# Substitutions at the interface of a minibinder and an Orrella marina DUF1850 protein

The target, a DUF1850 domain-containing protein from Orrella marina: MALSLGVGGTPVAAQSPPEKACYLTLTQHRTGLPLASILMQQRPVQFSVEFIHSVLGTRVSDLYEMRSDGKQWRAFLIEETFEGQGYGLPYGATAPGERYERVGDGWRLTLNRVIDPLVQLPLPQQEIDLVWPIGRIRIASLSESSVRITLEGCPPD

The starting minibinder, 64 residues long: MVEELSKEEFFKKLKDLVKKNKDGKVRFAALEPYAFEDPDGNLYYEQELYVDGKERRFRYLAEN

The predicted pose of the binder on its target:
Amino acid sequence: MALSLGVGGTPVAAQSPPEKACYLTLTQHRTGLPLASILMQQRPVQFSVEFIHSVLGTRVSDLYEMRSDGKQWRAFLIEETFEGQGYGLPYGATAPGERYERVGDGWRLTLNRVIDPLVQLPLPQQEIDLVWPIGRIRIASLSESSVRITLEGCPPD
Amino acid sequence: MVEELSKEEFFKKLKDLVKKNKDGKVRFAALEPYAFEDPDGNLYYEQELYVDGKERRFRYLAEN
Repeated sequence: MALSLGVGGTPVAAQSPPEKACYLTLTQHRTGLPLASILMQQRPVQFSVEFIHSVLGTRVSDLYEMRSDGKQWRAFLIEETFEGQGYGLPYGATAPGERYERVGDGWRLTLNRVIDPLVQLPLPQQEIDLVWPIGRIRIASLSESSVRITLEGCPPD
Repeated sequence: MVEELSKEEFFKKLKDLVKKNKDGKVRFAALEPYAFEDPDGNLYYEQELYVDGKERRFRYLAEN
């Protein structure tokens, strides 16, 4: 039986190892439209979201650390710092292992909460900034609607 | 218990609760509302508070 096989084989090219790079990626949440991609050069991958609290009017900084479970990367809120003497501000140890302490003229909450998906609503009065070790960007400058923050291309630990 | 409000009512309610409860009877569980997405893809902006030690949750539909 004659088969329509291709001609003889060609030499197999050597393959380079894949390059691994961690990108903090901002996309428009509902559409997937890419908005920004930030090369993260160190691990653990950490970044902050800074804003003005819409109820309290004080500055807040939320520190996130990206962690892998072997299948996906998820954001963990590991620290919240904020200004003021604010009434209502100790929300205490609402979960085991959380700590709340005075730091200068403000407060620090140490915690360990998964935030998945990590989505920011760009409310202009809140002046929401994404902050990483070598840069900063105003979230509202990228989109008028919700922005999803993910870690892409990053090999598992 | 989760109470769903319009966006305007959500922020008014939270501000009112903080203003009227000076004695530490109202505390935020987290300082900011967080996004919660249900299985149908509706995105809510949800804030958990403790009012007299009892959990209260408020949310508004932010995107669908």

The site consists largely of target loops and strands. The binder's helix lies against target Ser54, Val55 and Tyr87. The loop after its first strand places Leu31 among target His53, Val60, Glu80 and Phe82, while its later strands meet target His29, Arg30, Leu121 and Ser146.

All structures and outcomes here are computed predictions, and none has been tested by experiment. Each design is made from the best one so far, called the parent. Residues belong to the binder unless identified as the target's.

## Phe28→Val

Predicted binding after Phe28→Val is weaker. In the parent, this first-strand ring rests against target His53, Val55 and Leu56. Valine is probably too short to span that patch, although the variant cannot be placed reliably enough to confirm this.

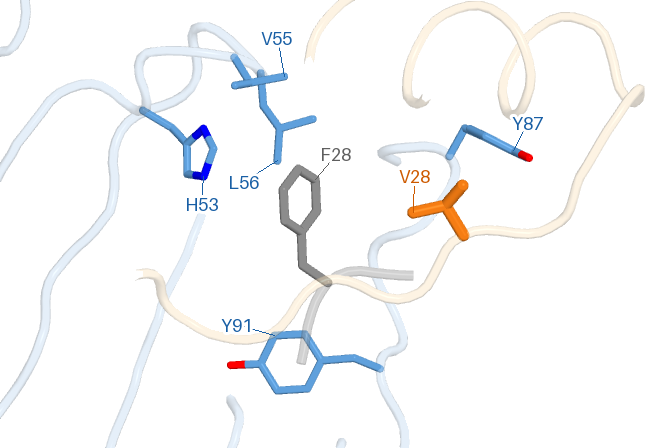
Phe28→Val on the parent's pose, with the old side chain gray, the new one orange, and target residues including His53, Val55 and Leu56 blue. Dashes in these pictures mark polar contacts in a single prediction; the text goes by what most predictions agree on, which may be fewer bonds.

## Glu63→Gln

Computed affinity after Glu63→Gln stands far below the parent's. Glu63, in the fourth strand, lies against target Arg30 and hydrogen-bonds to the side chain and backbone of target Ser146. Glutamine keeps the shape but removes the charge and turns an acceptor into a donor. That may upset the network, but no dependable pose emerges.

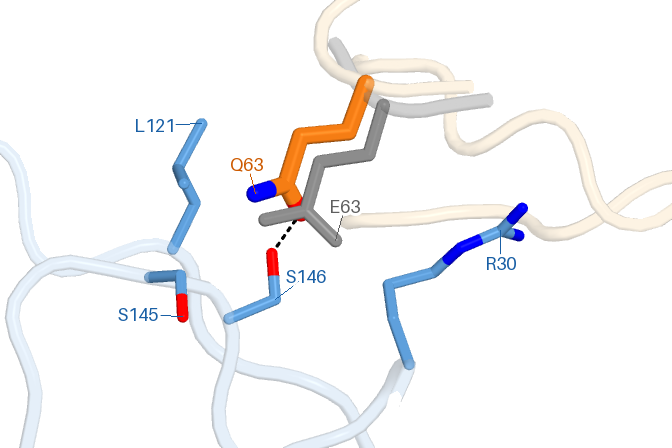
Glu63→Gln beside target Arg30 and Ser146.

## Val26→Ala/Ala35→Lys/Glu63→Phe

In the model, Val26→Ala/Ala35→Lys/Glu63→Phe appears to compromise binding severely. Val26 only grazes target Gly88, whereas Ala35 sits against nonpolar target Val119, an awkward neighbour for a charge. Phenylalanine also lacks the groups for hydrogen bonding to target Ser146. The new arrangement is uncertain, and the effects cannot be separated.

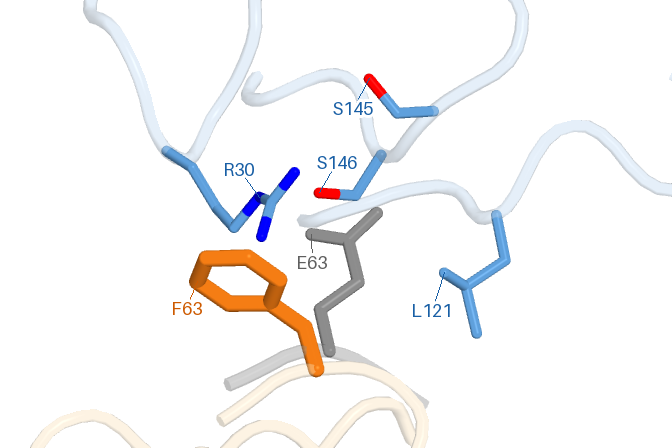
Glu63→Phe on the parent's pose, near target Arg30 and Ser146.

## Leu14→Phe/Leu43→Phe/Tyr60→Arg

Following Leu14→Phe/Leu43→Phe/Tyr60→Arg, the design is predicted to bind much more weakly. In the parent, helical Leu14 meets target Val55, third-strand Leu43 meets target His29, and Tyr60 brushes target Leu121 and Leu123. Bulkier rings or a charge beside those leucines could be responsible, but the model settles on no clear complex.

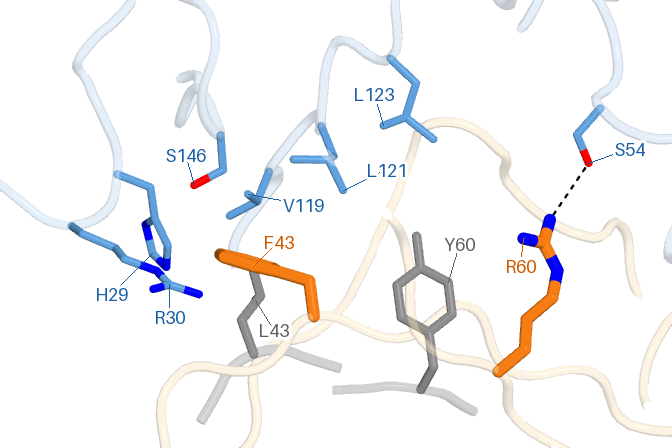
Leu43→Phe/Tyr60→Arg with target His29, Arg30, Leu121 and Leu123.

## Gly24→Ile/Leu31→Tyr

With Gly24→Ile/Leu31→Tyr, the binder is expected to grip the target far less well. Both loop residues make backbone hydrogen bonds in the parent, Gly24 to target Tyr87 and Leu31 to target His53. Isoleucine may restrict the turn, and tyrosine may crowd the pocket around target Val60 and Phe82. Without a trustworthy pose, both ideas remain conjecture.

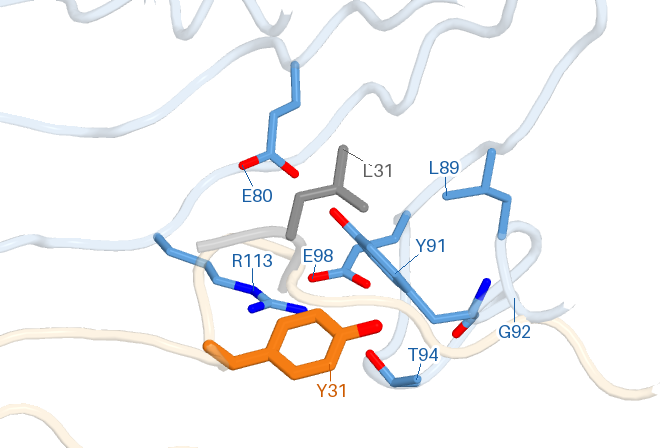
Leu31→Tyr on the parent's pose, with target Glu80, Leu89 and Tyr91.

## Ala29→Pro

In terms of predicted binding, Ala29→Pro is neither a gain nor a loss, and the parent stays. This loop position gives up its backbone hydrogen bond to target Arg113, and Phe28 leaves its patch. In apparent compensation, Arg27 settles against target Ala93 and the Leu31 backbone bonds to target Glu80.

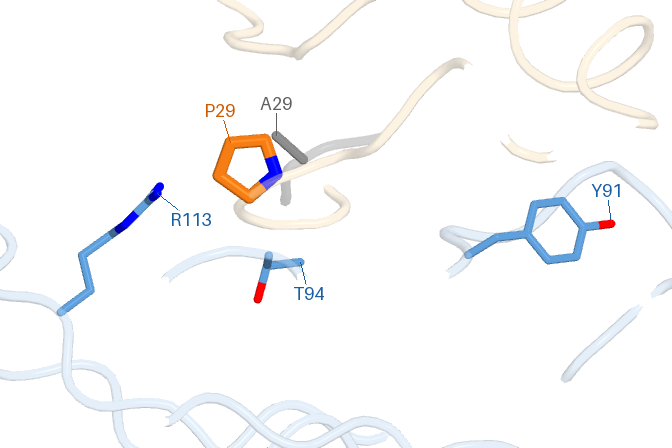
Ala29→Pro near target Tyr91, Thr94 and Arg113.

## Leu14→Tyr/Lys25→Leu/Ala29→Phe

Modelled binding after Leu14→Tyr/Lys25→Leu/Ala29→Phe is much weaker. Lys25 has only a glancing contact with target Tyr87, but the other substitutions put large rings where the parent meets target Val55 and Arg113. Crowding is plausible, though the variant's placement is too uncertain to show it.

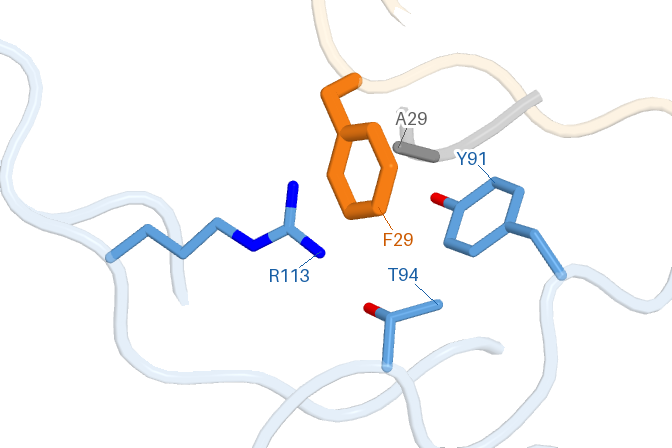
Ala29→Phe on the parent's pose, near target Tyr91 and Arg113.

## Val26→Ile/Ala29→Gly

Predicted affinity after Val26→Ile/Ala29→Gly stands above the parent's, so this design becomes the parent. Ile26 merely brushes target Tyr87, and Gly29 loses the bond to target Arg113. Elsewhere, Phe28 gains packing against target Tyr87 and Ala35 against target Leu121, while Leu31 loses it against target Val60 and Glu63 against target Arg30. The benefit may be indirect, through a resettled loop, and neither substitution can be credited alone.

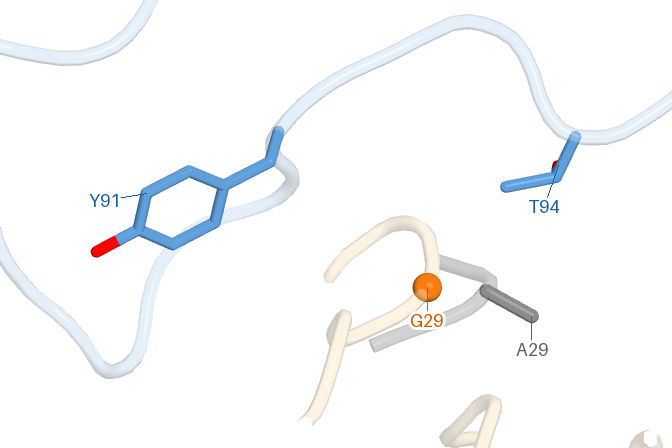
Ala29→Gly near target Tyr91 and Thr94.

## Leu43→Ile/Glu63→Phe

By calculation, Leu43→Ile/Glu63→Phe appears to impair binding greatly. In the new parent, Leu43 rests on target His29 and Arg30, while Glu63 forms a salt bridge with that arginine and hydrogen bonds to target Ser146. A phenyl ring can supply neither polar interaction, and isoleucine's branching may fit differently. No reliable structure distinguishes these causes.

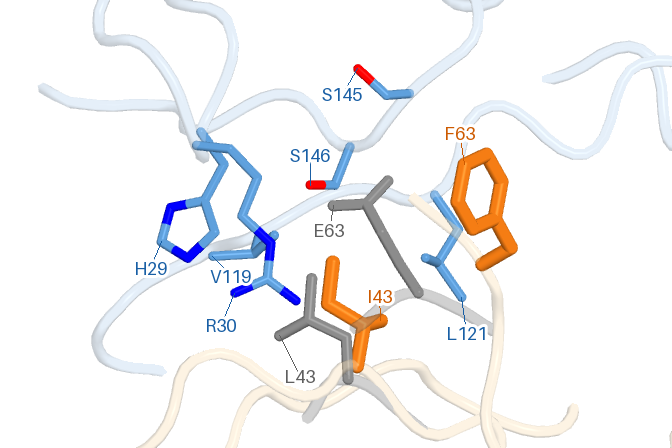
Leu43→Ile/Glu63→Phe on the parent's pose, with target His29, Arg30 and Ser146.

## Gly29→Lys/Leu31→Met/Tyr45→Phe

Following Gly29→Lys/Leu31→Met/Tyr45→Phe, the design is predicted to bind about as strongly as before, and is not kept. The pose shifts. Where Leu31 made only light contact, Met31 nestles among target His53, Val60, Glu80, Phe82 and Tyr91. The Lys29 backbone bonds to target Arg113, and Phe45 trades target Leu123 for Val119. Losses may offset these gains, as Phe28 leaves target Tyr87 and Ala35 leaves target Leu121.

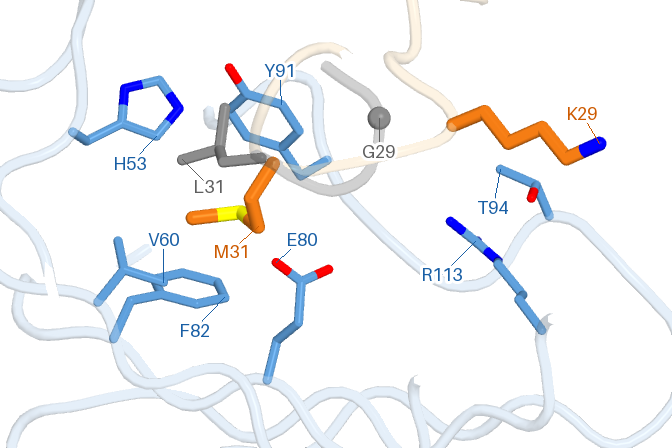
Gly29→Lys/Leu31→Met with target His53, Val60, Phe82 and Arg113.

## Leu31→Ala/Glu32→Asp/Tyr50→Thr

With Leu31→Ala/Glu32→Asp/Tyr50→Thr, the modelled grip on the target is poorer. Ala31 contacts target His53, but Asp32 puts its negative charge close to target Asp62, and Thr50 loses the tyrosine's contact with target Thr94. Repulsion and lost packing could both contribute.

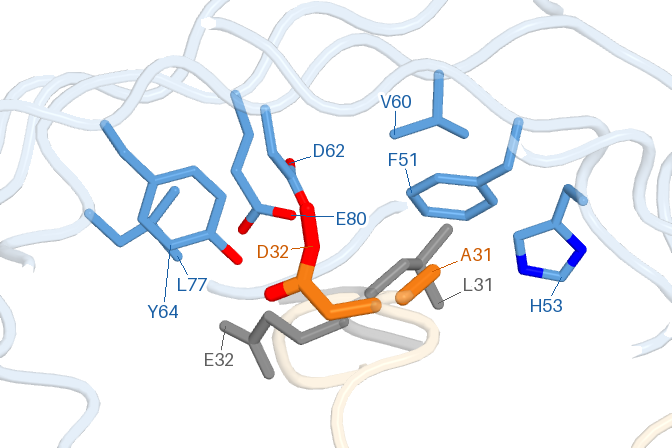
Leu31→Ala/Glu32→Asp with target Phe51, His53 and Asp62.

## Ala30→Asn

In terms of computed binding, Ala30→Asn is an improvement, and it is carried forward. Alanine skims target Glu80, Leu109 and Arg113, whereas asparagine lightly meets target Tyr87 and Tyr91. Neighbouring Leu31 gains packing against target Val60 and Tyr91. Asparagine is common in turns and may help by shaping the loop so that the leucine seats better.

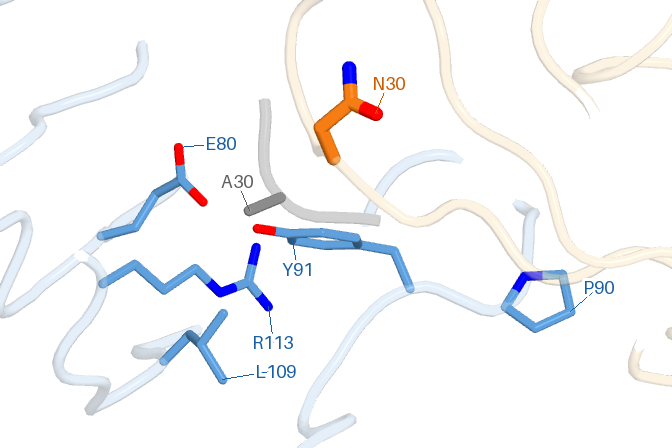
Ala30→Asn near target Glu80, Tyr91 and Arg113.

## Lys19→Glu

Binding after Lys19→Glu is predicted to be weaker. Neither side chain at this helix position keeps contact with the target, yet Leu31 loses its packing and backbone hydrogen bond with target Tyr87. The contacts do not explain how the charge reversal reaches the loop.

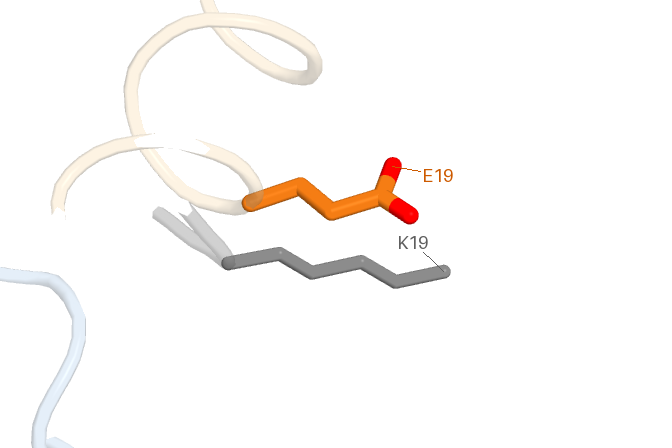
Lys19→Glu, with no target residue near enough to draw.

## Asn64→Leu

Modelled affinity after Asn64→Leu falls below the parent's. The terminal leucine lies against target Arg30, which asparagine only grazed, and Glu37 gains a salt bridge to target Arg148. However, Gly41 loses its backbone bond to target Arg30, and Glu63 loosens its hold on target Ser146. The added contacts apparently do not repay the disturbance.

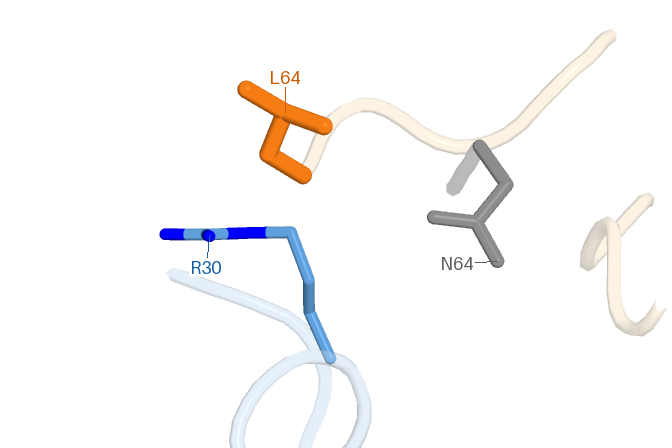
Asn64→Leu beside target Arg30, with the parent laid onto the new pose.

## Ile26→Ala

In the predictions, Ile26→Ala appears neutral, and isoleucine stays. Ile26 has no persistent target contact in this parent, and alanine only skims target Pro90. Bulk at this first-strand position seems to matter little.

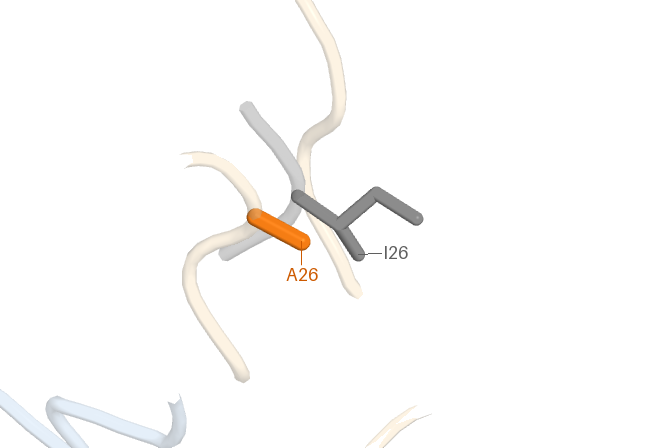
Ile26→Ala, with no target residue within drawing range.

## Leu14→Met/Glu32→Asp/Glu37→Ser

Following Leu14→Met/Glu32→Asp/Glu37→Ser, the design is expected to bind far more weakly. Met14 still meets target Val55, and Asp32 keeps the hydrogen bonds to target Ser54 and Gln126. Ser37, in the second strand, loses glutamate's hydrogen bond to target His29 and salt bridge to target Arg30. This short, uncharged side chain is a likely contributor, though it is not tested alone and Leu31 also loses target Tyr87.

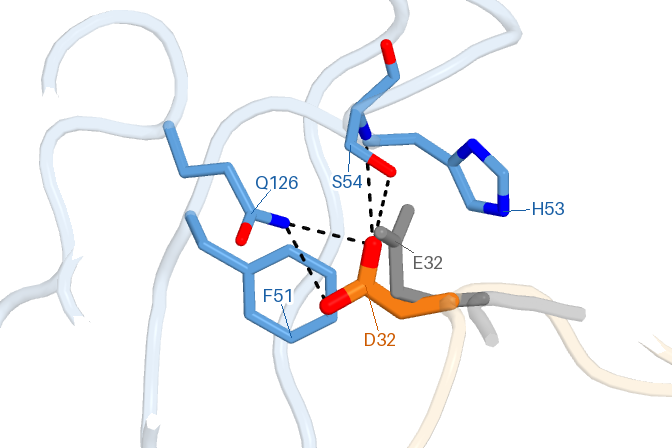
Glu32→Asp with target Phe51, His53, Ser54 and Gln126.

## Arg27→His/Leu31→Met

With Arg27→His/Leu31→Met, the predicted grip is much poorer. His27 rests on target Thr94, which arginine only brushed. Met31 occupies the leucine's pocket but lacks its contacts with target Tyr87 and Tyr91. Either that loss or the removal of arginine's charge could be responsible.

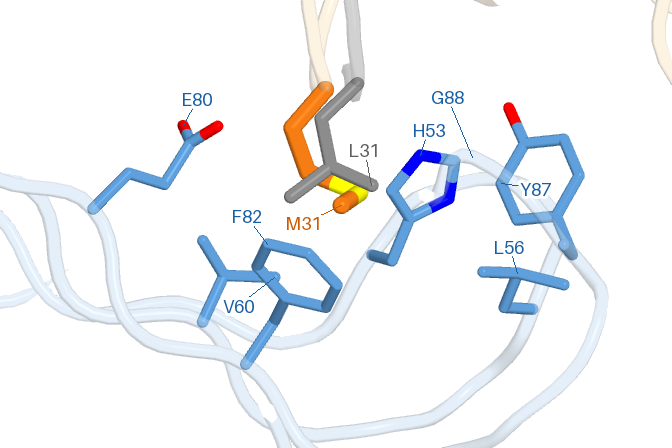
Leu31→Met among target His53, Val60, Phe82 and Tyr87.

## Glu63→His

In terms of modelled binding, Glu63→His is level with the parent, which is retained. Histidine loses the hydrogen bonds to target Ser146 and scarcely reaches target Arg30. Meanwhile, Glu37 gains a salt bridge to target Arg148, and Leu43 gains packing against target His29. These may compensate, suggesting that the charge at position 63 is not indispensable.

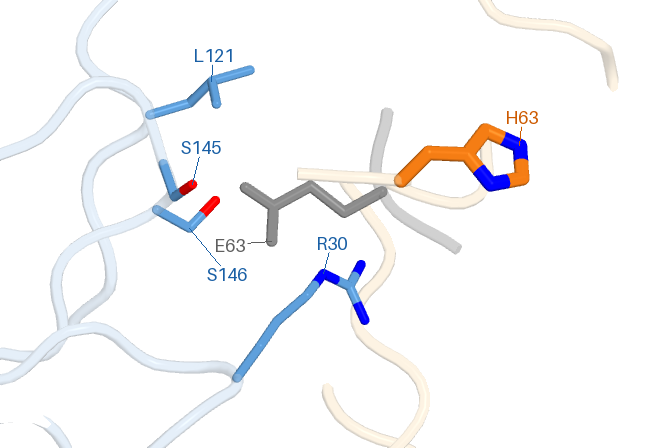
Glu63→His near target Arg30, Ser145 and Ser146.

## Gly24→Lys/Leu31→Met/Glu32→Asn

Predicted binding after Gly24→Lys/Leu31→Met/Glu32→Asn is much stronger, and all three are kept. The pose shifts, with Lys24 only grazing target Gly88. Met31 gives up target Tyr87 and Tyr91 but adds target Phe51 to its pocket. Asn32 lies against target Val49 and Phe51 and hydrogen-bonds to target Tyr64 and Gln120, replacing glutamate's bonds to target Ser54 and Gln126.

Elsewhere, Val18 reaches target Val55, and Arg27 forms a salt bridge with target Glu98, although it also approaches the like charge of target Arg113. A neutral amide may suit the partly nonpolar surroundings of position 32 better than a carboxylate, but the gain belongs to the combination.

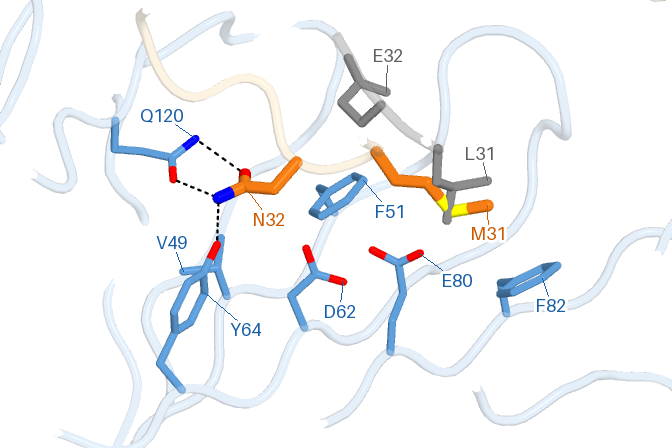
Leu31→Met/Glu32→Asn with target Phe51, Tyr64, Phe82 and Gln120.

## The resulting binder

The best design overall carries Gly24→Lys/Val26→Ile/Ala29→Gly/Ala30→Asn/Leu31→Met/Glu32→Asn. It is predicted to bind far better than the starting binder, through a confidently modelled interface.

Its sequence: MVEELSKEEFFKKLKDLVKKNKDKKIRFGNMNPYAFEDPDGNLYYEQELYVDGKERRFRYLAEN

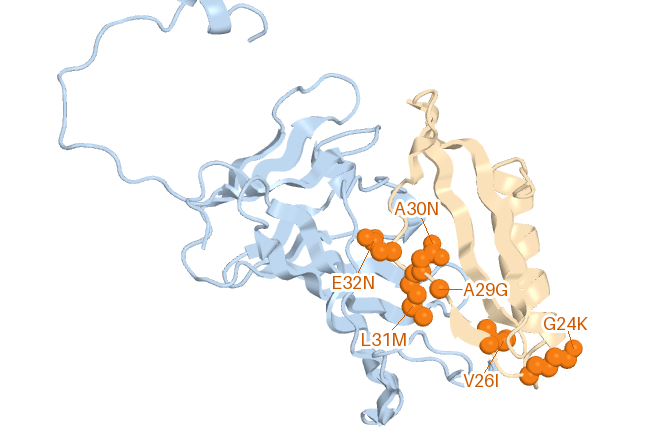
The whole complex, with the target pale blue, the binder pale orange and side chains that differ from the start as orange spheres.

## What the target wants

The predictions favor a central loop with a medium-sized aliphatic side chain at position 31, seated among target His53, Val60, Glu80 and Phe82. Leucine and methionine both fit, although methionine's outcome varies widely with the accompanying substitutions. The favored combination has asparagine at 32, bonding to target Tyr64 and Gln120, with Gly29 and Asn30 probably shaping the loop. Just beyond, Pro33 and Ala35 pair their backbones with target Leu121 and Val119.

On one flank, the models favor an aromatic ring at 28 and retain aliphatic Leu14 and Val18 against target Val55. On the other, they retain Glu37, Leu43 and Glu63 around target His29, Arg30 and Ser146, with histidine tolerated at 63.

They disfavor valine at 28, glutamine at 63, glutamate at 19 and leucine at 64. Aspartate at 32, serine at 37 and phenylalanine or tyrosine where tried at 14, 29, 31, 43 and 63 also accompany weaker predicted binding, though that evidence comes only from combined substitutions.